# Fitting a minibinder to a sulfotransferase domain-containing protein

The surface our binder covers is a stretch of helix and loop where leucines, a tryptophan and a histidine lie among acidic side chains. It belongs to a sulfotransferase domain-containing protein from Alphaproteobacteria. All structures and binding effects here are computed, and none is measured.

Target sequence: MMAADTATAGFQWIASYPKSGNTWLRLALLALSQGDDAVDLSRTHSFAPMASARSGFDAWLDLSSSDLSDAEVTDLRPHFHAAQARSLTTPLLRKVHDAWTYARDGTPLFAPAVTHATIYLVRDPRDVALSFAHHRACSVDDAIGLMADSACWLARKRRGDATQLPQQVGSWSSNVASWLDAPGMPTPLLIRYEDMLAAPEDMVRQAAVHLGWTTDSAAIARAVAATRFDVLQAQEAAAGFPEKPQKSSSFFRRGVAGGWRDALSRYQASRICRDQQVVMERLGYLP

Starting binder, 65 residues: FEALIKALEKSDNSLAKLFLKLLKKIYKKYKEFKKNGGDDKDIDIKYKRKIAKLLAKILEIIRKE

Predicted structure:
């Protein structure tokens, strides 16, 4: 599998706005690393956990981060990343929904100095609105509003039992632009969800190469077959999935592109296009 | 305690500064707790533990410099 001895240490960020295929790519990479005909969904959180996971941060802090303000947590997180990076001998994968942003003292939350590589996943925001509404169990109009809010935060719970630290997500546009234009960072590999659907083996190959993995076409084909949406849906129905929101009916809902054409009103689609115009044009989602 | 805090403020380490800011915030809340009748033993112990932990973290950072 992977030749860990040759890799530069540091974090490998798999970043995206929510509902842009992050879990699908991570499962494909997990399947590739395992080499089995089926992926073990229960291992997803240990393979490439959220960078915002509270338990590791609180263990390092030796205090309850739920007692801290969102700004105080954000100020400390770069130091936690630096502490983790000092002990790394091989790269470490992390899922990210935070925008690439700064602590109050100007320190990047995801510093170049601790970064080995970045993959950024992007998805047509019209399809994101549908998936985001389902995930949050809210209306499509509410999801569209959240996606336009450049000051949006997720996981702002004040109780100590929340599993995630506060995540400064921003709008769809601001999140995308922040990662693509992040000063000093290695150039991210940009993967479109739509390309993952159309050419999954090619996209998984590019991701693996970008992460410094050694692999072959047969292993990639096996990993892609093991992580088809119908396969993942069957496994979720039988055994559940740790990343599913408690109030959502399912996590693996649909593996399609362009579903927005049938599901959004003309007004909803037009609103998204106005709200997200500049970045949609930049990425070819608008003509 | 204020004299110790003033000595620690001389550090240029950014993480030590963050922990010191938190220490000051918690210490202020503890003084308010004691001034307002502060006789809940469980709350008193929790404040003292937080203060001790933060102080130890700052001192360790400064010692490594």
């Amino acid at each position: 599998m992977m030749a860990a001895d040759t890799a530069t240490a540091g974090f490998q960020w798999i970043a995206s706005y929510p509902k842009s295929g992050n879990t699908w790519l991570r499962l494909a990479l997990l399947a590739l690393s395992q080499g089995d005909d089926a992926v073990d969904l229960s291992r997803t959180h240990s393979f490439a956990p959220m960078a915002s996971a509270r338990s590791g941060f609180d263990a390092w802090l030796d205090l309850s981060s739920s007692d801290l303000s969102d700004a105080e947590v954000t100020d400390l997180r770069p130091h936690f990343h630096a502490a983790q990076a000092r002990s790394l001998t091989t790269p470490l994968l992390r899922k990210v929904h935070d925008a690439w942003t700064y602590a109050r003292d100007g320190t990047p939350l995801f510093a170049p100095a601790v970064t080995h590589a970045t993959i950024y996943l992007v998805r047509d925001p019209r399809d994101v609105a549908l998936s985001f509404a389902h995930h949050r169990a809210c209306s499509v109009d509410d999801a569209i509003g959240l996606m336009a809010d450049s000051a949006c935060w997720l996981a702002r719970k004040r109780r100590g039992d929340a599993t995630q630290l506060p995540q400064q997500v921003g709008s769809w546009s601001s999140n995308v632009a922040s990662w693509l234009d992040a000063p000093g960072m290695p150039t991210p590999l940009l993967i479109r969800y739509e390309d993952m659907l159309a050419a999954p083996e090619d996209m998984v190959r590019q991701a693996a190469v970008h992460l410094g993995w050694t692999t072959d076409s047969a292993a990639i084909a096996r990993a892609v077959a093991a992580t088809r949406f119908d396969v993942l849906q069957a496994q979720e129905a039988a055994a559940g999935f740790p990343e599913k929101p408690q109030k959502s009916s399912s996590f693996f809902r649909r593996g399609v592109a362009g579903g927005w054409r049938d599901a959004l009103s003309r007004y909803q689609a037009s609103r998204i296009c106005r709200d997200q115009q500049v970045v949609m044009e930049r990425l070819g989602y608008l003509p | 305690f204020e004299a110790l805090i003033k000595a620690l403020e001389k550090s240029d380490n950014s993480l030590a500064k963050l922990f010191l800011k938190l220490l000051k915030k918690i210490y202020k809340k503890y003084k308010e707790f004691k001034k307002n009748g502060g006789d809940d033993k469980d709350i008193d112990i929790k404040y003292k533990r937080k203060i001790a932990k933060l102080l130890a973290k700052i001192l360790e950072i400064i010692r490594k410099e």

The binder's second helix lays L15, L18, F19 and L22 against the target's W60, L61, L68, L76 and H79. Its third helix brings L54 to target L63, and lysines from both helices reach the target's acids. Mutations always refer to the binder, and each candidate is built on the best design so far, the reference.

## F19->Y/K25->N/K53->R

Are these mutations worth making? Probably not, as binding is predicted to fall. Binder F19 rests against target L61 and L76, while tyrosine hydrogen-bonds to the L61 backbone and leaves L76. N25 reduces a salt bridge with target E72 to a hydrogen bond, and R53 loses the bridge to target D62. Weaker charge pairing may contribute.

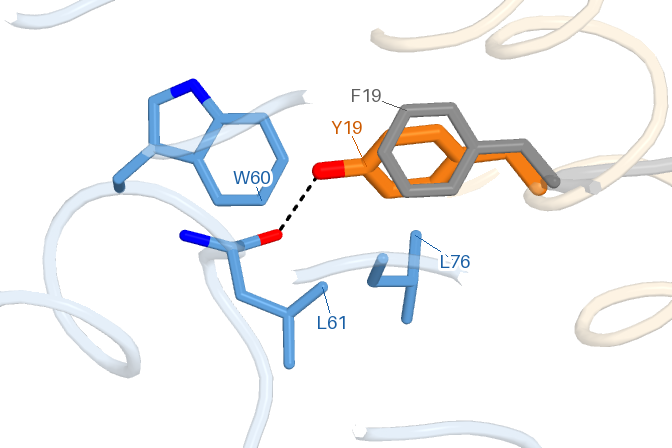
F19->Y near target W60, L61 and L76, with the old side chain gray, the new one orange and target residues blue. Each close-up shows one of several predicted models, with close polar atoms joined by dashes; a bond that most other predictions lack is treated as absent in the text.

## K25->R/K46->H/K50->V

Could this set cost the binder some grip? No, the predicted grip tightens. Arginine's broad charged tip lets R25 keep the salt bridge to target E72 and also hydrogen-bond to the D67 backbone. V50 stays against target L63 but gives up lysine's bridge to D67, which finds a hydrogen-bond partner in the binder's new H46. All three mutations enter the reference, sharing the credit.

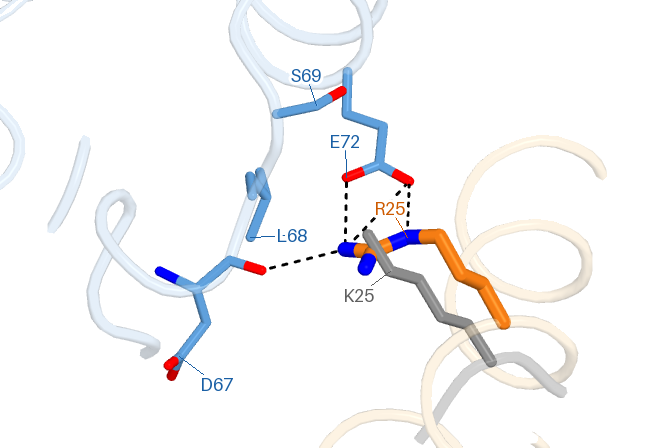
K25->R near target D67, L68, S69 and E72.

## S14->L/L18->F/R25->W/L54->Y

What effect should we expect here? Much weaker predicted binding, with no reliable placement on the target. Tryptophan cannot replace R25's salt bridge to target E72. Larger rings may also crowd target D75 and L76, where binder L18 sits, and L63, where L54 sits.

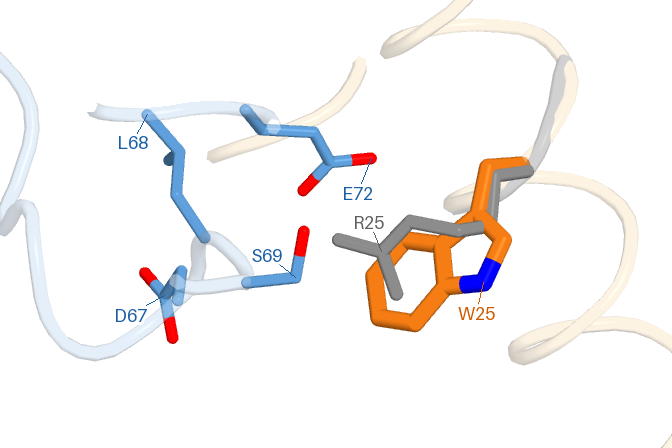
R25->W laid onto the earlier pose, near target D67, L68, S69 and E72.

## A7->E/F19->L/N36->Q

Is this an upgrade? More of a sidegrade, by prediction, so the reference stands. Binder positions 7 and 36 stay clear of the target. L19 only grazes target L61 and L76, suggesting that a smaller hydrophobic residue can serve without the ring's full contact.

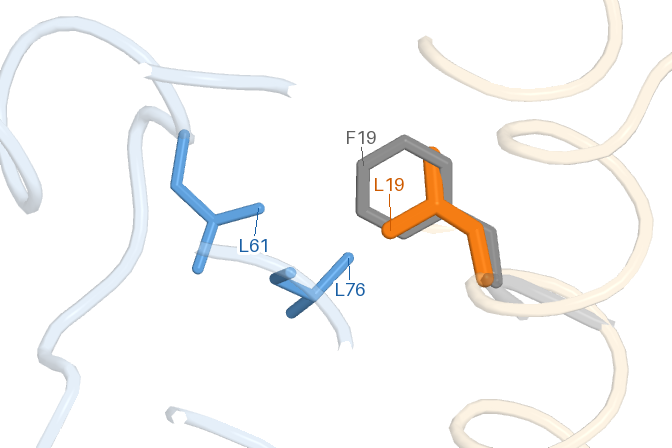
F19->L near target L61 and L76.

## L15->M/F19->M/L22->F/K53->R

Is this combination worthwhile? Probably not, since a drop in binding is predicted. M15 adds target L76 to its neighbors, F22 adds E72 and L76, and M19 and R53 largely preserve the old contacts. Binder R25 does lose its bond to the target's D67 backbone, but the contacts offer no clear explanation.

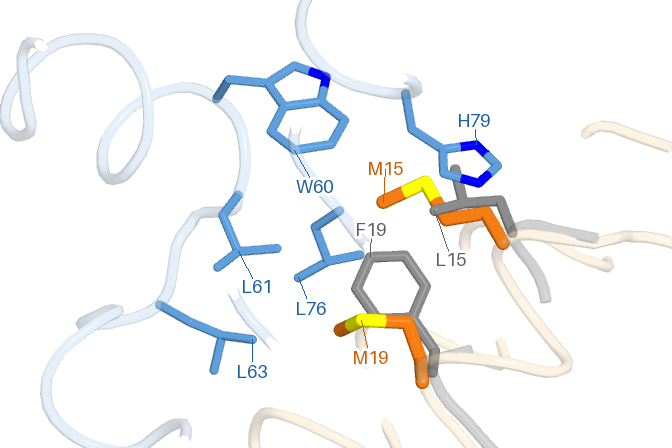
L15->M/F19->M near target W60, L61, L63, L76 and H79.

## S14->Q/F19->V/R25->M/K57->H

Might these loosen the binder's hold? Yes, sharply in the prediction, which finds no convincing pose. M25 lacks the charge that pairs with target E72. Shorter V19 and H57 may both struggle to reach target L61, which the old phenylalanine and lysine touch.

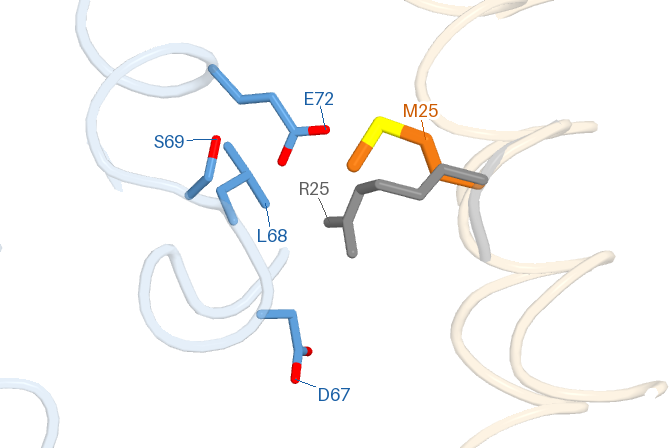
R25->M laid onto the earlier pose, near target D67, L68, S69 and E72.

## L15->T/R25->T/V50->M/L54->Y

What is the short answer on this set? Binding is expected to diminish greatly, and the binder's position becomes uncertain. Small, polar threonines replace the leucine against target W60 and H79 and the arginine at E72, probably serving neither role. M50 and Y54 also add bulk where the binder meets target L63.

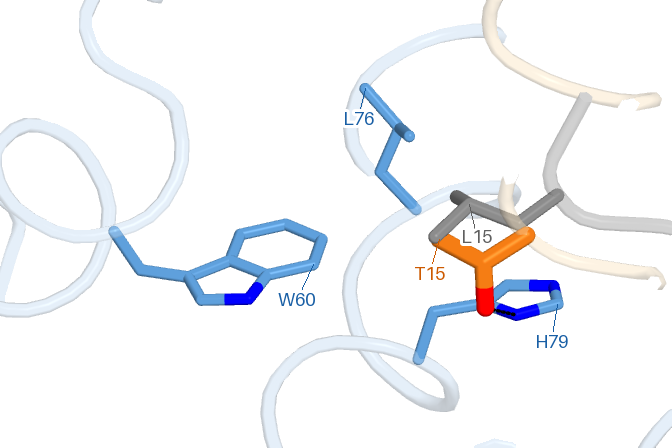
L15->T near target W60, L76 and H79.

## L18->R/R25->L/K57->A

Does this candidate improve on the reference? No, it is a large predicted downgrade without a dependable pose. L25 and A57 remove side chains that hydrogen-bond to the target backbone at D67 and L61. R18 could in principle pair with target D75, but it also puts a charge beside hydrophobic L76.

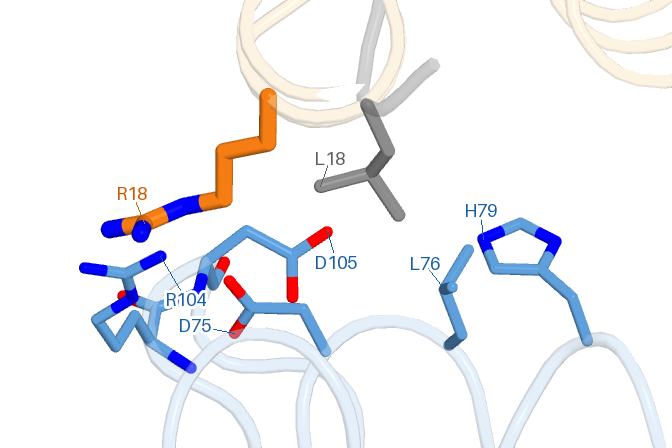
L18->R near target D75, L76, H79, R104 and D105.

## S14->P/L22->V/R49->D/E60->K

Are these four worth trying? Probably, yes: a gain in binding is predicted. Reversing the charge at binder position 60 creates a salt bridge to target D62, though binder K53 loses its own. V22 touches target E72 as well as L68, and binder L18 gains H79. P14 only brushes target H79, as serine does, and D49 makes no lasting contact. The new charge pair is a plausible contributor, untested alone. All four mutations join the reference.

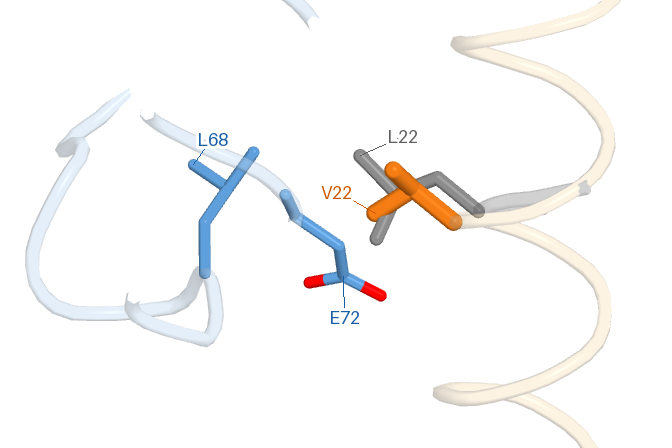
L22->V near target L68 and E72.

## L15->I/L18->M/K53->Q/K60->R

Could these cost some grip? Yes, the modelled grip loosens greatly. M18 and Q53 keep their predecessors' neighbors, but I15 loses target W60, perhaps because it branches closer to the backbone. R60 no longer holds target D62, and binder K57 loses its salt bridge there too.

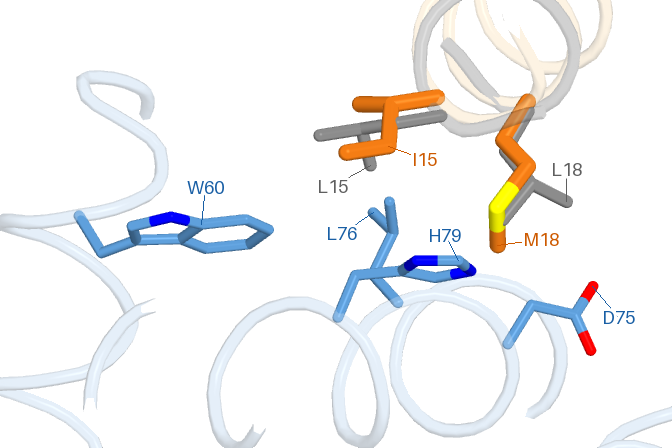
L18->M/L15->I near target W60, D75, L76 and H79.

## L8->F/F19->L/A52->G

How should binding respond? Little change is expected, and the reference stays. Binder positions 8 and 52 have no stable target contact, while L19 keeps target L76 and lets go of L61. Binder K57 and K60 lose their bridges to target D62 here too, so that loss alone probably cannot explain the previous candidate's fall.

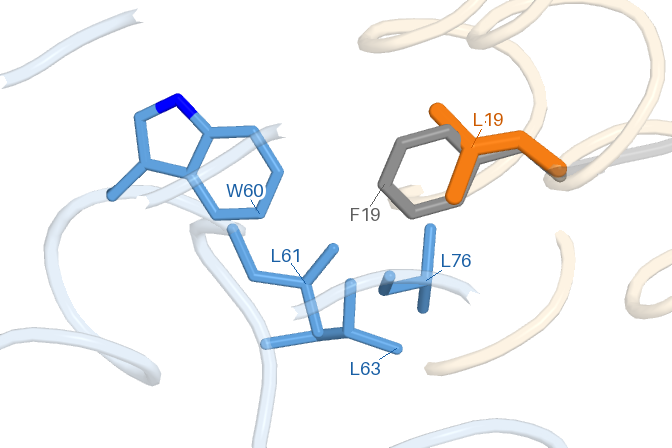
F19->L near target W60, L61, L63 and L76.

## F19->M/R25->D/V50->K

Is this a step up? No, a long step down in predicted binding. M19 retains target L61 and L76, and K50 forms a salt bridge with D67. However, D25 sets a negative charge beside target E72, likely turning attraction into repulsion. Binder K21 also approaches the like-charged target R104, and the D62 bridges disappear.

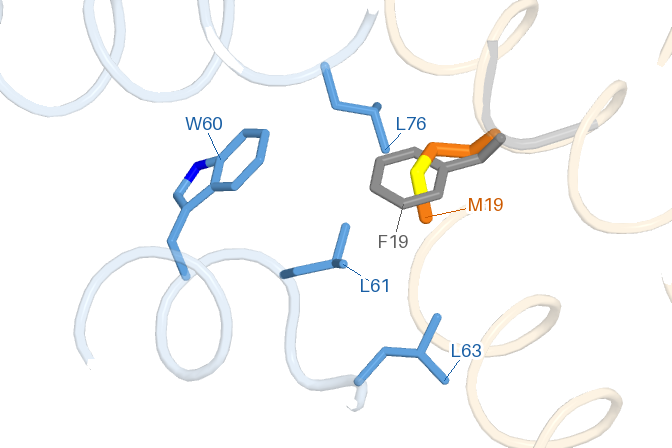
F19->M near target W60, L61, L63 and L76.

## L18->A/F19->Q/K53->S

Do these mutations pay off? Probably not: predicted binding falls steeply, and no trustworthy pose emerges. A18 and Q19 remove much of the hydrophobic surface facing target L61 and L76, while S53 is probably too short to cover L63 as lysine does.

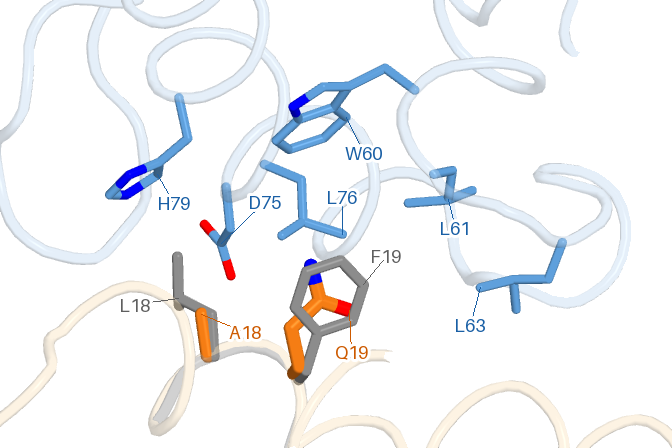
F19->Q/L18->A laid onto the earlier pose, near target W60, L61, L63, D75, L76 and H79.

## K6->R/L18->Q/I61->V

Will the hold suffer here? No, it is predicted to stay about the same, leaving the reference in place. Binder positions 6 and 61 sit outside the interface. Q18 keeps target D75 and exchanges L76 and H79 for a hydrogen bond to D105, which may offset the lost packing.

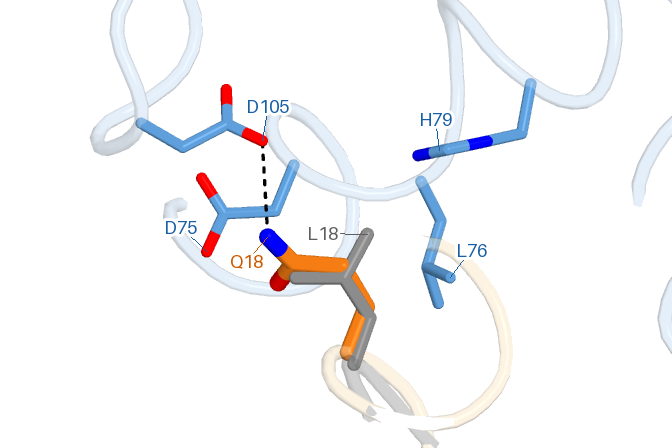
L18->Q near target D75, L76, H79 and D105.

## L18->F/F19->N/I26->A

What is the outlook for this trio? Far weaker binding is expected, with no settled pose. N19 puts a short polar group where the ring meets target L61 and L76, and F18 may fit poorly beside H79. A26 trims a residue that only skims target D67. Which matters most is unresolved.

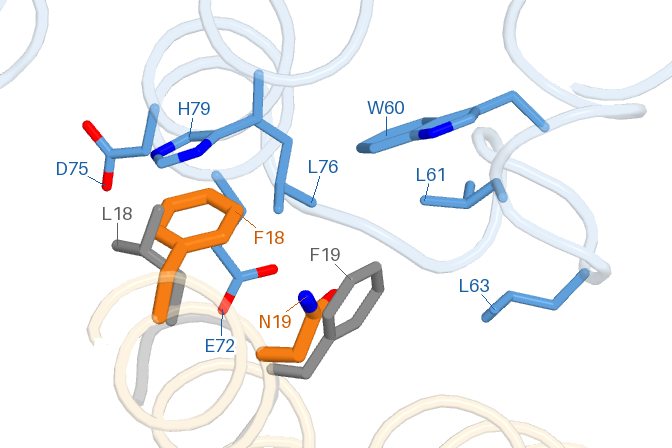
L18->F/F19->N laid onto the earlier pose, near target W60, L61, L63, E72, D75, L76 and H79.

## P14->A/L18->A/R25->Q/K60->P

Is this candidate an upgrade? No, a major downgrade in predicted binding. A14 changes little at target H79, but A18 loses D75 and L76. Q25 touches target E72 without arginine's salt bridge or its bond to the D67 backbone. P60 drops the D62 bridge and may disturb its helix. A new bridge from binder K29 to target E72 apparently cannot compensate.

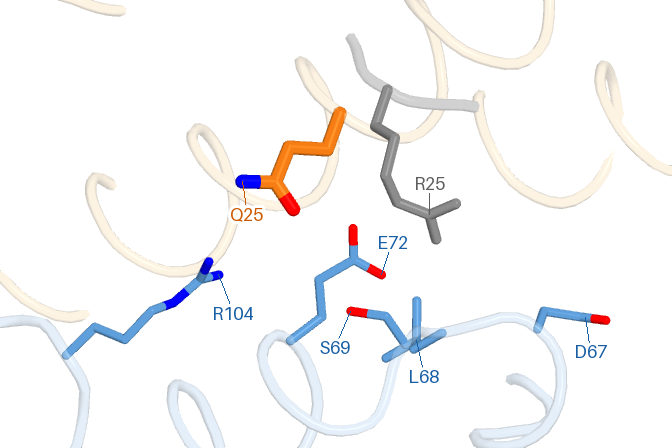
R25->Q near target D67, L68, S69, E72 and R104.

## What this target wants from a binder

The best design carries S14->P/L22->V/K25->R/K46->H/R49->D/K50->V/E60->K. It has a confidently modelled interface and is predicted to bind far better than the start.

Its sequence: FEALIKALEKSDNPLAKLFLKVLKRIYKKYKEFKKNGGDDKDIDIHYKDVIAKLLAKILKIIRKE

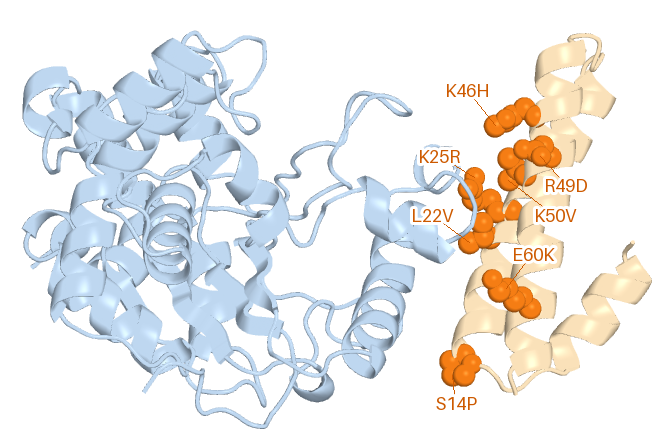
The whole final complex, with the target pale blue, the binder pale orange and side chains that differ from the start as orange spheres.

The predictions favor hydrophobic residues of moderate size on the binder's second helix: L15 against target W60 and H79, F19 or leucine near L61 and L76, and V22 at L68. Position 18 suits leucine but also accepts glutamine, which reaches target D105. On the third helix, binder L54 and K53 cover target L63.

Around this patch, the predictions favor positive charges and hydrogen-bond donors. Binder R25, at target E72 and the D67 backbone, is the strongest case, since every candidate replacing it fares far worse. Binder H46 and V50 meet target D67, while K57 bonds to the W60 backbone and joins K60 at D62, although those D62 bridges appear dispensable in one candidate.

Because mutations come in groups, the warnings are inferences. The predictions argue against an acidic or neutral residue at binder position 25, polar residues at 19, alanine or phenylalanine at 18, tyrosine at 54, and shortening K57 or replacing L15.